# Substitutions in a minibinder against a phage DUF6378 domain-containing protein

Target, a DUF6378 domain-containing protein from unclassified Caudoviricetes: MKLIDLLVQELPKRGGWPENTGYCYRQQDGVTLFHFGSAPMAISGNEEIVFRGQYEAAIKAERSEKPVTQHPAHSFLEKGVQHMKDRAAQRDSEDGERSMKACVDAFNAMFGHKLTETQGWQFMVLLKMARSRNKFNPDDYEDGAAYTGLAGEAHSNEQN

Starting minibinder, 89 residues: GAEILREERRGNVVDLVVRADSGREARVRIEAEDPNRLDVRIRDEEGRPHPAFVYIDSDEPVGSRRRYRLRISRDDDEEIVEFPVTIDL

Predicted complex (target, then binder):
């Protein structure tokens, strides 16, 4: 590990760069020495030297890297699958699918429409897309992926 | 605060045994090639290298010697050890 990387990692835990010191250098056995004044001309070529300004630039760059929860594309699909399994396990494995059909049948009866179960799931996808406009919430995309799969399944069953 | 249990000084080399508030002891060897160049080595109770941040908080001439104030930090909450050391240069 380079000295600058060690400082960025460890020095904030110790109250930051010490007052009135301008540089530090690593010695053998992992000792890092902080000194005031100008770097001494007698420092050997084997020692790593970091100046306060280098540390301050590096820590500013570290702070500019927001703590981003990394969400790789496949994670939304993987978690969407888990959500479908969790819901099936909670409600007698097939009740979630039956609930959409019942919901669509009631909607059609109440409002005089002819939606299919496929379209019911597609409506849920659109709902999650609409919710995602305001702020990032990974559940919107995880659920959207799950509903897309359920729409595909419903459509395949409706094909005759 | 640290307690200096032993201090042996031979020319530009000082050997110390210090005890932190935790009760842990360390052996500190300080060699000064010039006033602005200290070689600090730290060993634990078992003689193994003891990585640390060492801060030189001040130095001042004292006759033909220099007096330094050092802080050794490995854990800011547990092992801040401060002590003076005087070295012949």
């Amino acid at each position: 590990m380079k000295l600058i990387d060690l400082l960025v990692q460890e020095l904030p835990k110790r109250g930051g760069w010490p007052e009135n010191t301008g540089y530090c250098y690593r010695q053998q056995d992992g000792v890092t020495l902080f000194h005031f004044g100008s770097a001494p001309m007698a420092i050997s070529g084997n020692e790593e030297i970091v100046f306060r300004g280098q540390y301050e630039a590096a820590i500013k760059a570290e702070r500019s890297e927001k703590p981003v929860t990394q969400h790789p594309a496949h994670s939304f699909l993987e978690k969407g699958v888990q959500h479908m399994k969790d819901r099936a396990a909670q409600r007698d494995s097939e009740d979630g699918e039956r609930s959409m059909k019942a919901c669509v049948d009631a909607f059609n009866a109440m409002f005089g429409h002819k939606l299919t179960e496929t379209q019911g799931w597609q409506f849920m996808v659109l709902l999650k897309m609409a919710r995602s406009r305001n702020k990032f919430n990974p559940d919107d995309y995880e659920d959207g992926a799950a509903y897309t799969g359920l729409a595909g399944e419903a459509h395949s069953n409706e094909q005759n | 605060g640290a307690e200096i249990l032993r201090e042996e000084r031979r020319g530009n080399v000082v050997d110390l045994v210090v005890r932190a508030d935790s009760g842990r002891e360390a052996r500190v060897r300080i060699e000064a090639e010039d006033p602005n160049r200290l070689d600090v080595r730290i060993r634990d109770e078992e003689g193994r290298p003891h990585p640390a941040f060492v801060y030189i908080d001040s130095d001042e001439p004292v006759g033909s010697r220099r007096r330094y104030r050092l802080r050794i930090s490995r854990d800011d909450d547990e092992e801040i050890v401060e002590f003076p050391v005087t070295i012949d240069l």

The site centred on the target's strand from Gly30 to His35, which paired with binder strand 5 through the backbone of Ala52, Val54 and Ile56. On one side, binder Phe53 lay against target helix residues from Leu6 to Arg14. On the other, binder strand 4 met the target's Gln27, Gln28, Asp29 and Glu47. All structures and binding effects described here were computed, not measured.

## Step 1: E78P

Binder Glu78 sat in a loop without lasting target contact. With proline there, the modelled interaction got stronger, and E78P was carried forward. Pro78 rested against target Lys13 and Arg14, and binder Ser73 gained a hydrogen bond to Arg14, while binder Ile42 left target Val31. Proline restricts the backbone and may have settled the loop beside the helix.

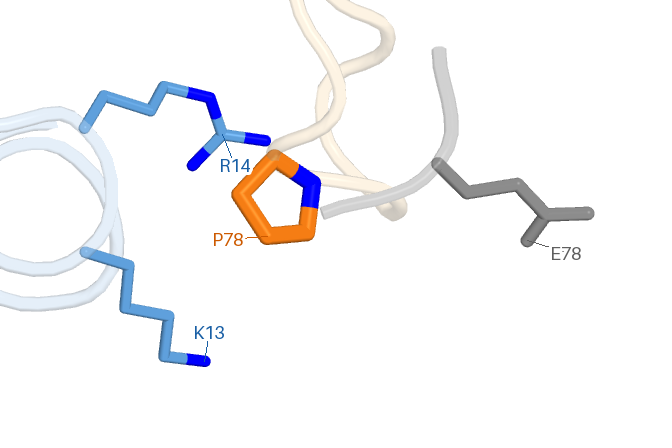
E78P with target Lys13 and Arg14, the old binder laid onto the new pose, showing the old side chain gray, the new one orange and target residues blue. Each close-up shows one of several predicted models, with close polar atoms joined by dashes; the text counts only contacts that most of the models share.

## Step 2: D76E

Asp76, in the same binder loop, only grazed target Arg14. Lengthening it left the modelled interaction about the same, and it was not kept. Glu76 found no steady partner, suggesting that this acid contributed little.

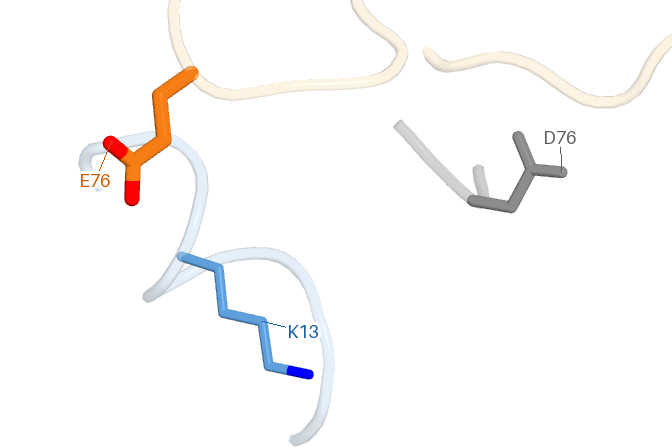
D76E with target Lys13, the old binder laid onto the new pose.

## Step 3: R37K, R41M and A52R

Binder Arg37 formed a salt bridge with target Glu47, Arg41 hydrogen-bonded to target Gln28, and Ala52 paired with the backbone of target Thr32. The combination was computed to be unfavorable and was dropped. Lys37 kept the bridge and Arg52 the pairing, but Met41 only brushed target Asp29, and binder Pro49, Phe53 and Pro78 lost some packing. The missing hydrogen bond or the bulk at position 52 could have contributed, but this step could not separate them.

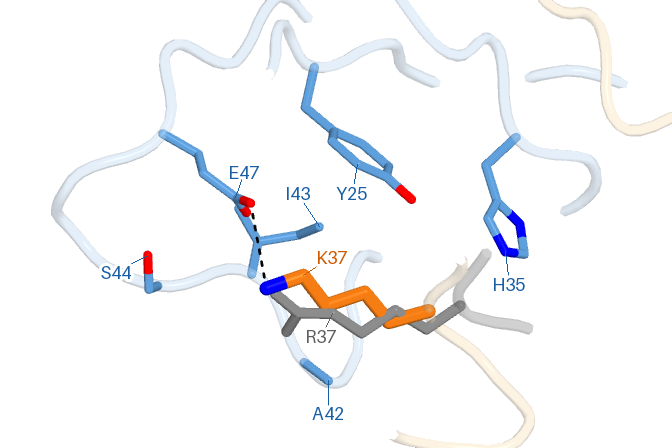
R37K with target Tyr25, His35, Ala42, Ile43, Ser44 and Glu47.

## Step 4: S73N

Ser73, on binder strand 6, hydrogen-bonded to target Arg14. Asparagine was computed to be roughly neutral, so serine stayed. Asn73 hardly reached Arg14, and binder Arg74 and Pro78 lost hold of it, but binder Asp75 gained a salt bridge to it, perhaps compensating.

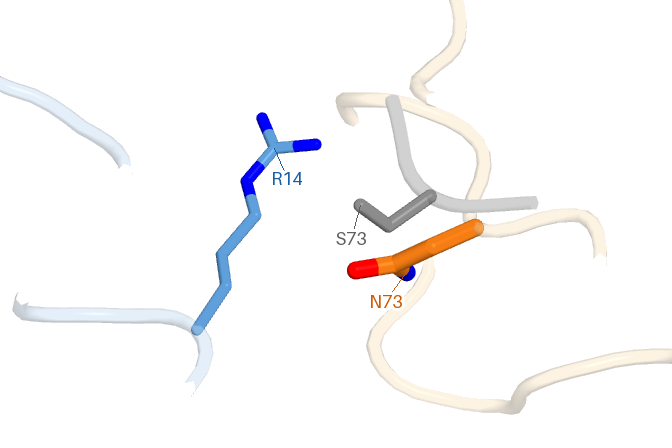
S73N with target Arg14.

## Step 5: R10S, D39S and P78D

Binder Arg10, on strand 1, had no steady target contact; Asp39, on strand 4, skimmed target Gln27; and Pro78 lay against target Lys13 and Arg14. The modelled interaction hardly changed, and the set was not adopted. Ser10 and Ser39 behaved like their predecessors, while Asp78 lost the helix contacts. New packing of binder Val40 and Ile42 on target Val31 may have offset that loss. Since an acid was tolerated here, charge removal alone seemed a poor explanation for step 1.

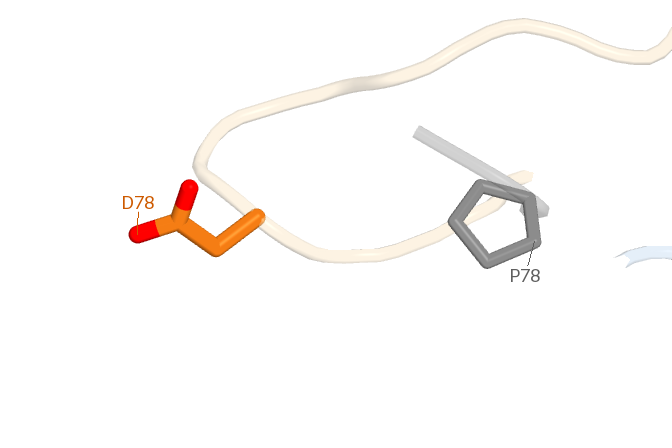
P78D, the old binder laid onto the new pose, with no target residue near enough to draw.

## Step 6: R41L, P49Y and F53L

Binder Arg41 bonded to target Gln28, and loop residue Pro49 leaned on target Asp29. Binder Phe53 touched the target's Leu6, Leu7, Glu10, Arg14, Thr32 and Phe34. The modelled interaction got far weaker, and the set was rejected. No reliable pose emerged from which to read contacts. Leucine may have underfilled the space between helix and strand, although the other substitutions could also have been responsible.

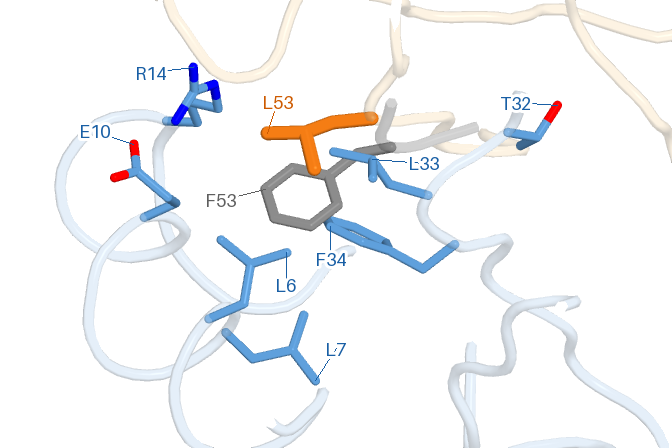
F53L with target Leu6, Leu7, Glu10, Arg14 and Thr32 to Phe34.

## Step 7: R41I

Binder Arg41, the partner of target Gln28, was now replaced alone. The computed effect was negligible, and arginine stayed. Ile41 only grazed target Asp29, and binder Arg43 lost its salt bridge to that residue. Both polar contacts therefore looked dispensable, making the loss of Arg41 a less likely cause of the results in steps 3 and 6.

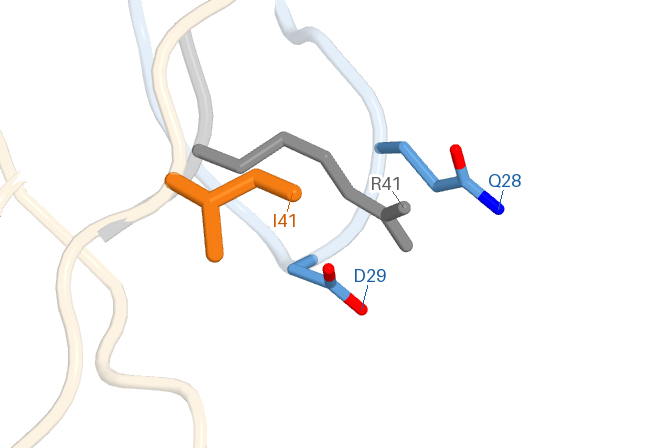
R41I with target Gln28 and Asp29.

## Step 8: A52P

Ala52 began binder strand 5, its backbone bonded to target Thr32. Proline was computed to be strongly unfavorable and was discarded. The Thr32 pairing survived, but backbone hydrogen bonds were lost between binder Asn36 and target His35, and from binder Leu38 and Val40 to target Gln27. Proline lacks an amide hydrogen and fits paired strands poorly, so it may have shifted how the sheet docked.

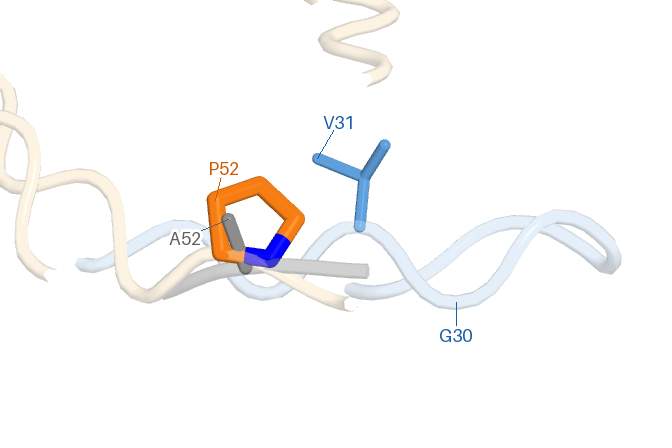
A52P with target Gly30 and Val31.

## Step 9: A52L

The same binder alanine, paired with target Thr32, became leucine. The modelled interaction got weaker, and alanine remained. Leu52 kept the pairing, but binder Arg41 lost target Gln28, and binder Ile80 took over from Pro78 against target Arg14. These shifts did not clearly explain the result. Together with the proline and arginine variants, it suggested a preference for a small residue with an ordinary backbone.

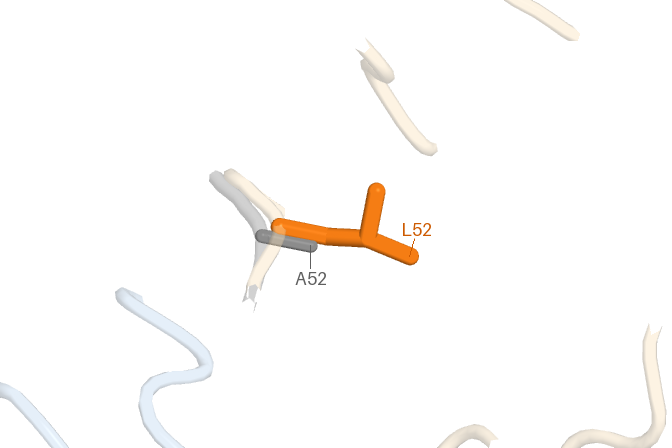
A52L, with no target residue near enough to draw.

## Step 10: D34Q

Asp34, on binder strand 3, had no regular target partner. Glutamine left the modelled interaction essentially unchanged and was not retained. It just reached target Ala42, probably too lightly to matter.

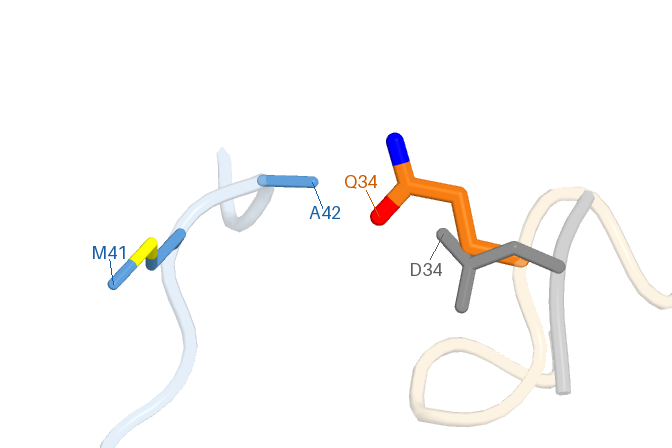
D34Q with target Met41 and Ala42.

## Step 11: R43H, P51I and I56F

Binder Arg43 formed a salt bridge with target Asp29, and loop residue Pro51 rested on target Gly30. Binder Ile56 packed against target Leu33 and Phe36 while pairing with the Phe34 backbone. These substitutions were computed to be highly unfavorable and were dropped. His43 lost contact, Ile51 moved onto target Thr32 and Phe34, and Phe56 only skimmed target His35 and Phe36, without the backbone pairing. Binder Val40, Arg41 and Pro49 also lost contacts. The larger ring may have pried the strands apart, though it was never tested alone.

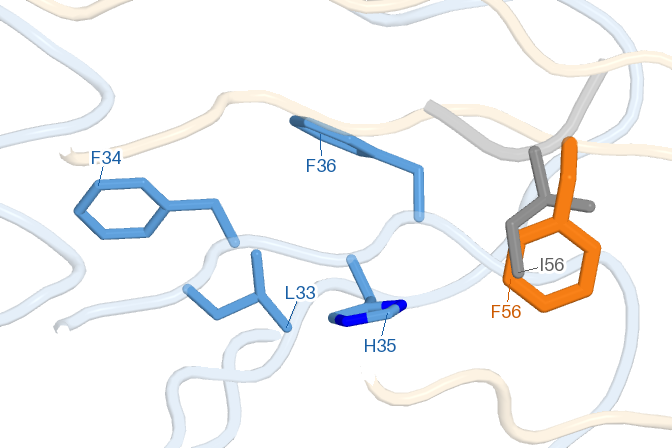
I56F with target Leu33, Phe34, His35 and Phe36.

## Step 12: L38Q, V40T and H50N

Binder Leu38 and Val40 held target Gln27 through backbone hydrogen bonds, and loop residue His50 lightly touched target Asp29 and Val31. A much weaker modelled interaction followed, and the set was discarded. The binder could not be placed with confidence. Polar side chains can make the same backbone bonds, so the cost may have come from disturbed hydrophobic packing around strand 4.

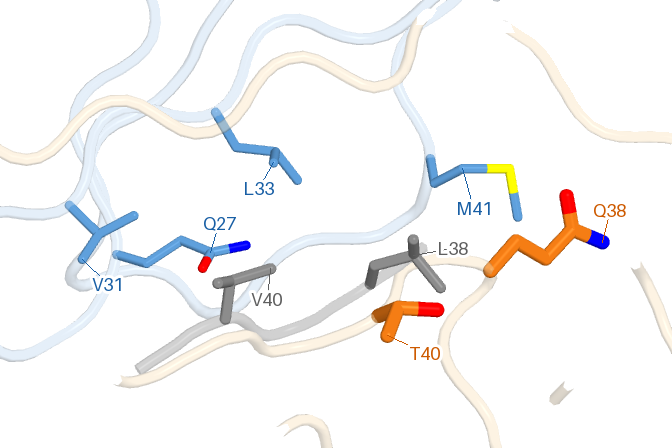
L38Q and V40T with target Gln27, Val31, Leu33 and Met41, the variant laid onto the earlier design's pose.

## Step 13: R65G

Arg65, on binder strand 6, made no sustained target contact. Glycine was computed to make little difference and was not kept. It likewise had no partner, probably lying too far from the site.

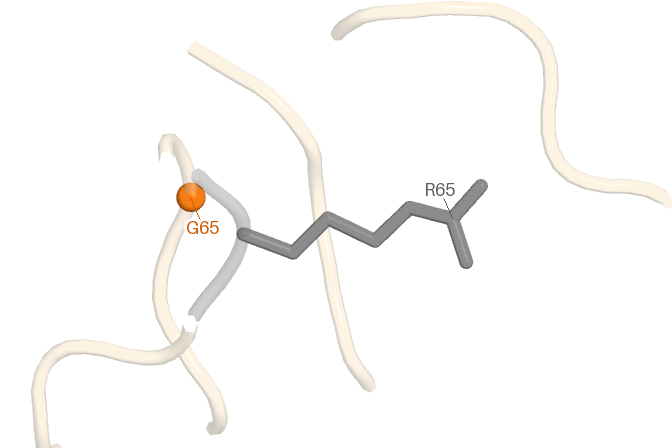
R65G, with no target residue near enough to draw.

## Step 14: Y55F, I56V and R74T

Binder Tyr55 lay against target Leu11, Pro18 and Phe34. Binder Ile56 touched target Leu33 and Phe36 and paired with Phe34, while binder Arg74 made a backbone hydrogen bond to target Arg14. The modelled interaction got stronger, and this became the best design so far.

Phe55 and Thr74 kept their predecessors' contacts. Val56 paired with the backbone of both target Phe34 and Phe36 and packed against His35 and Phe36, although binder Phe53 lost touch with target Phe34. Valine, smaller but still suited to strands, may have let the pairing extend, and removing the tyrosine hydroxyl may have suited a nonpolar patch. No single substitution could be credited.

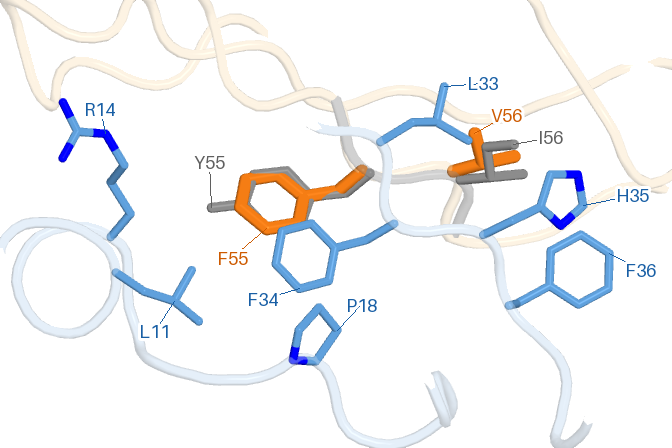
I56V and Y55F with target Leu11, Arg14, Pro18 and Leu33 to Phe36.

## Step 15: L38I, P51K and F55K

Binder Leu38 bonded to target Gln27, Pro51 rested on target Gly30, and Phe55 covered target Leu11, Pro18 and Phe34. Against the best design so far, the set was computed to be very unfavorable and was rejected. No dependable pose was found. Burying a lysine charge in the nonpolar patch was a plausible cause, but was not isolated.

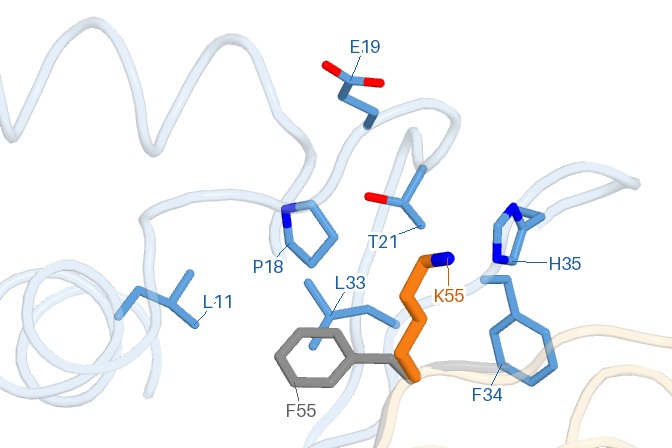
F55K with target Leu11, Pro18, Glu19, Thr21 and Leu33 to His35.

## The design with Y55F, I56V, R74T and E78P

The best design overall came from step 14. Its modelled interaction was far stronger than the starting design's, and its interface was confidently predicted.

Final sequence: GAEILREERRGNVVDLVVRADSGREARVRIEAEDPNRLDVRIRDEEGRPHPAFVFVDSDEPVGSRRRYRLRISTDDDPEIVEFPVTIDL

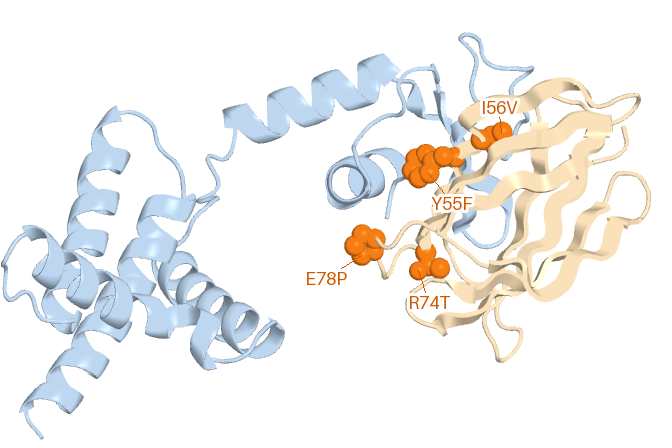
The final complex, target pale blue and binder pale orange, with the Y55F, I56V, R74T and E78P side chains as orange spheres.

For this target, the predictions favored a binder strand paired along target Gly30 to Phe36. That strand carried a small alanine at 52, compact valines at 54 and 56, and aromatic rings at 53, against the target's helix, and 55, over target Leu11, Pro18 and Phe34. They also favored keeping nonpolar binder residues at 38 and 40, backbone-bonded to target Gln27, and a binder loop beside target Lys13 and Arg14, where Pro78 helped but appeared replaceable. Binder Arg41 and the Arg43 salt bridge seemed to matter less.

The predictions argued directly against proline or leucine at binder position 52. On the weaker evidence of combined substitutions, they also argued against shrinking 53, charging 55, enlarging 56, replacing Pro51 or making 38 and 40 polar.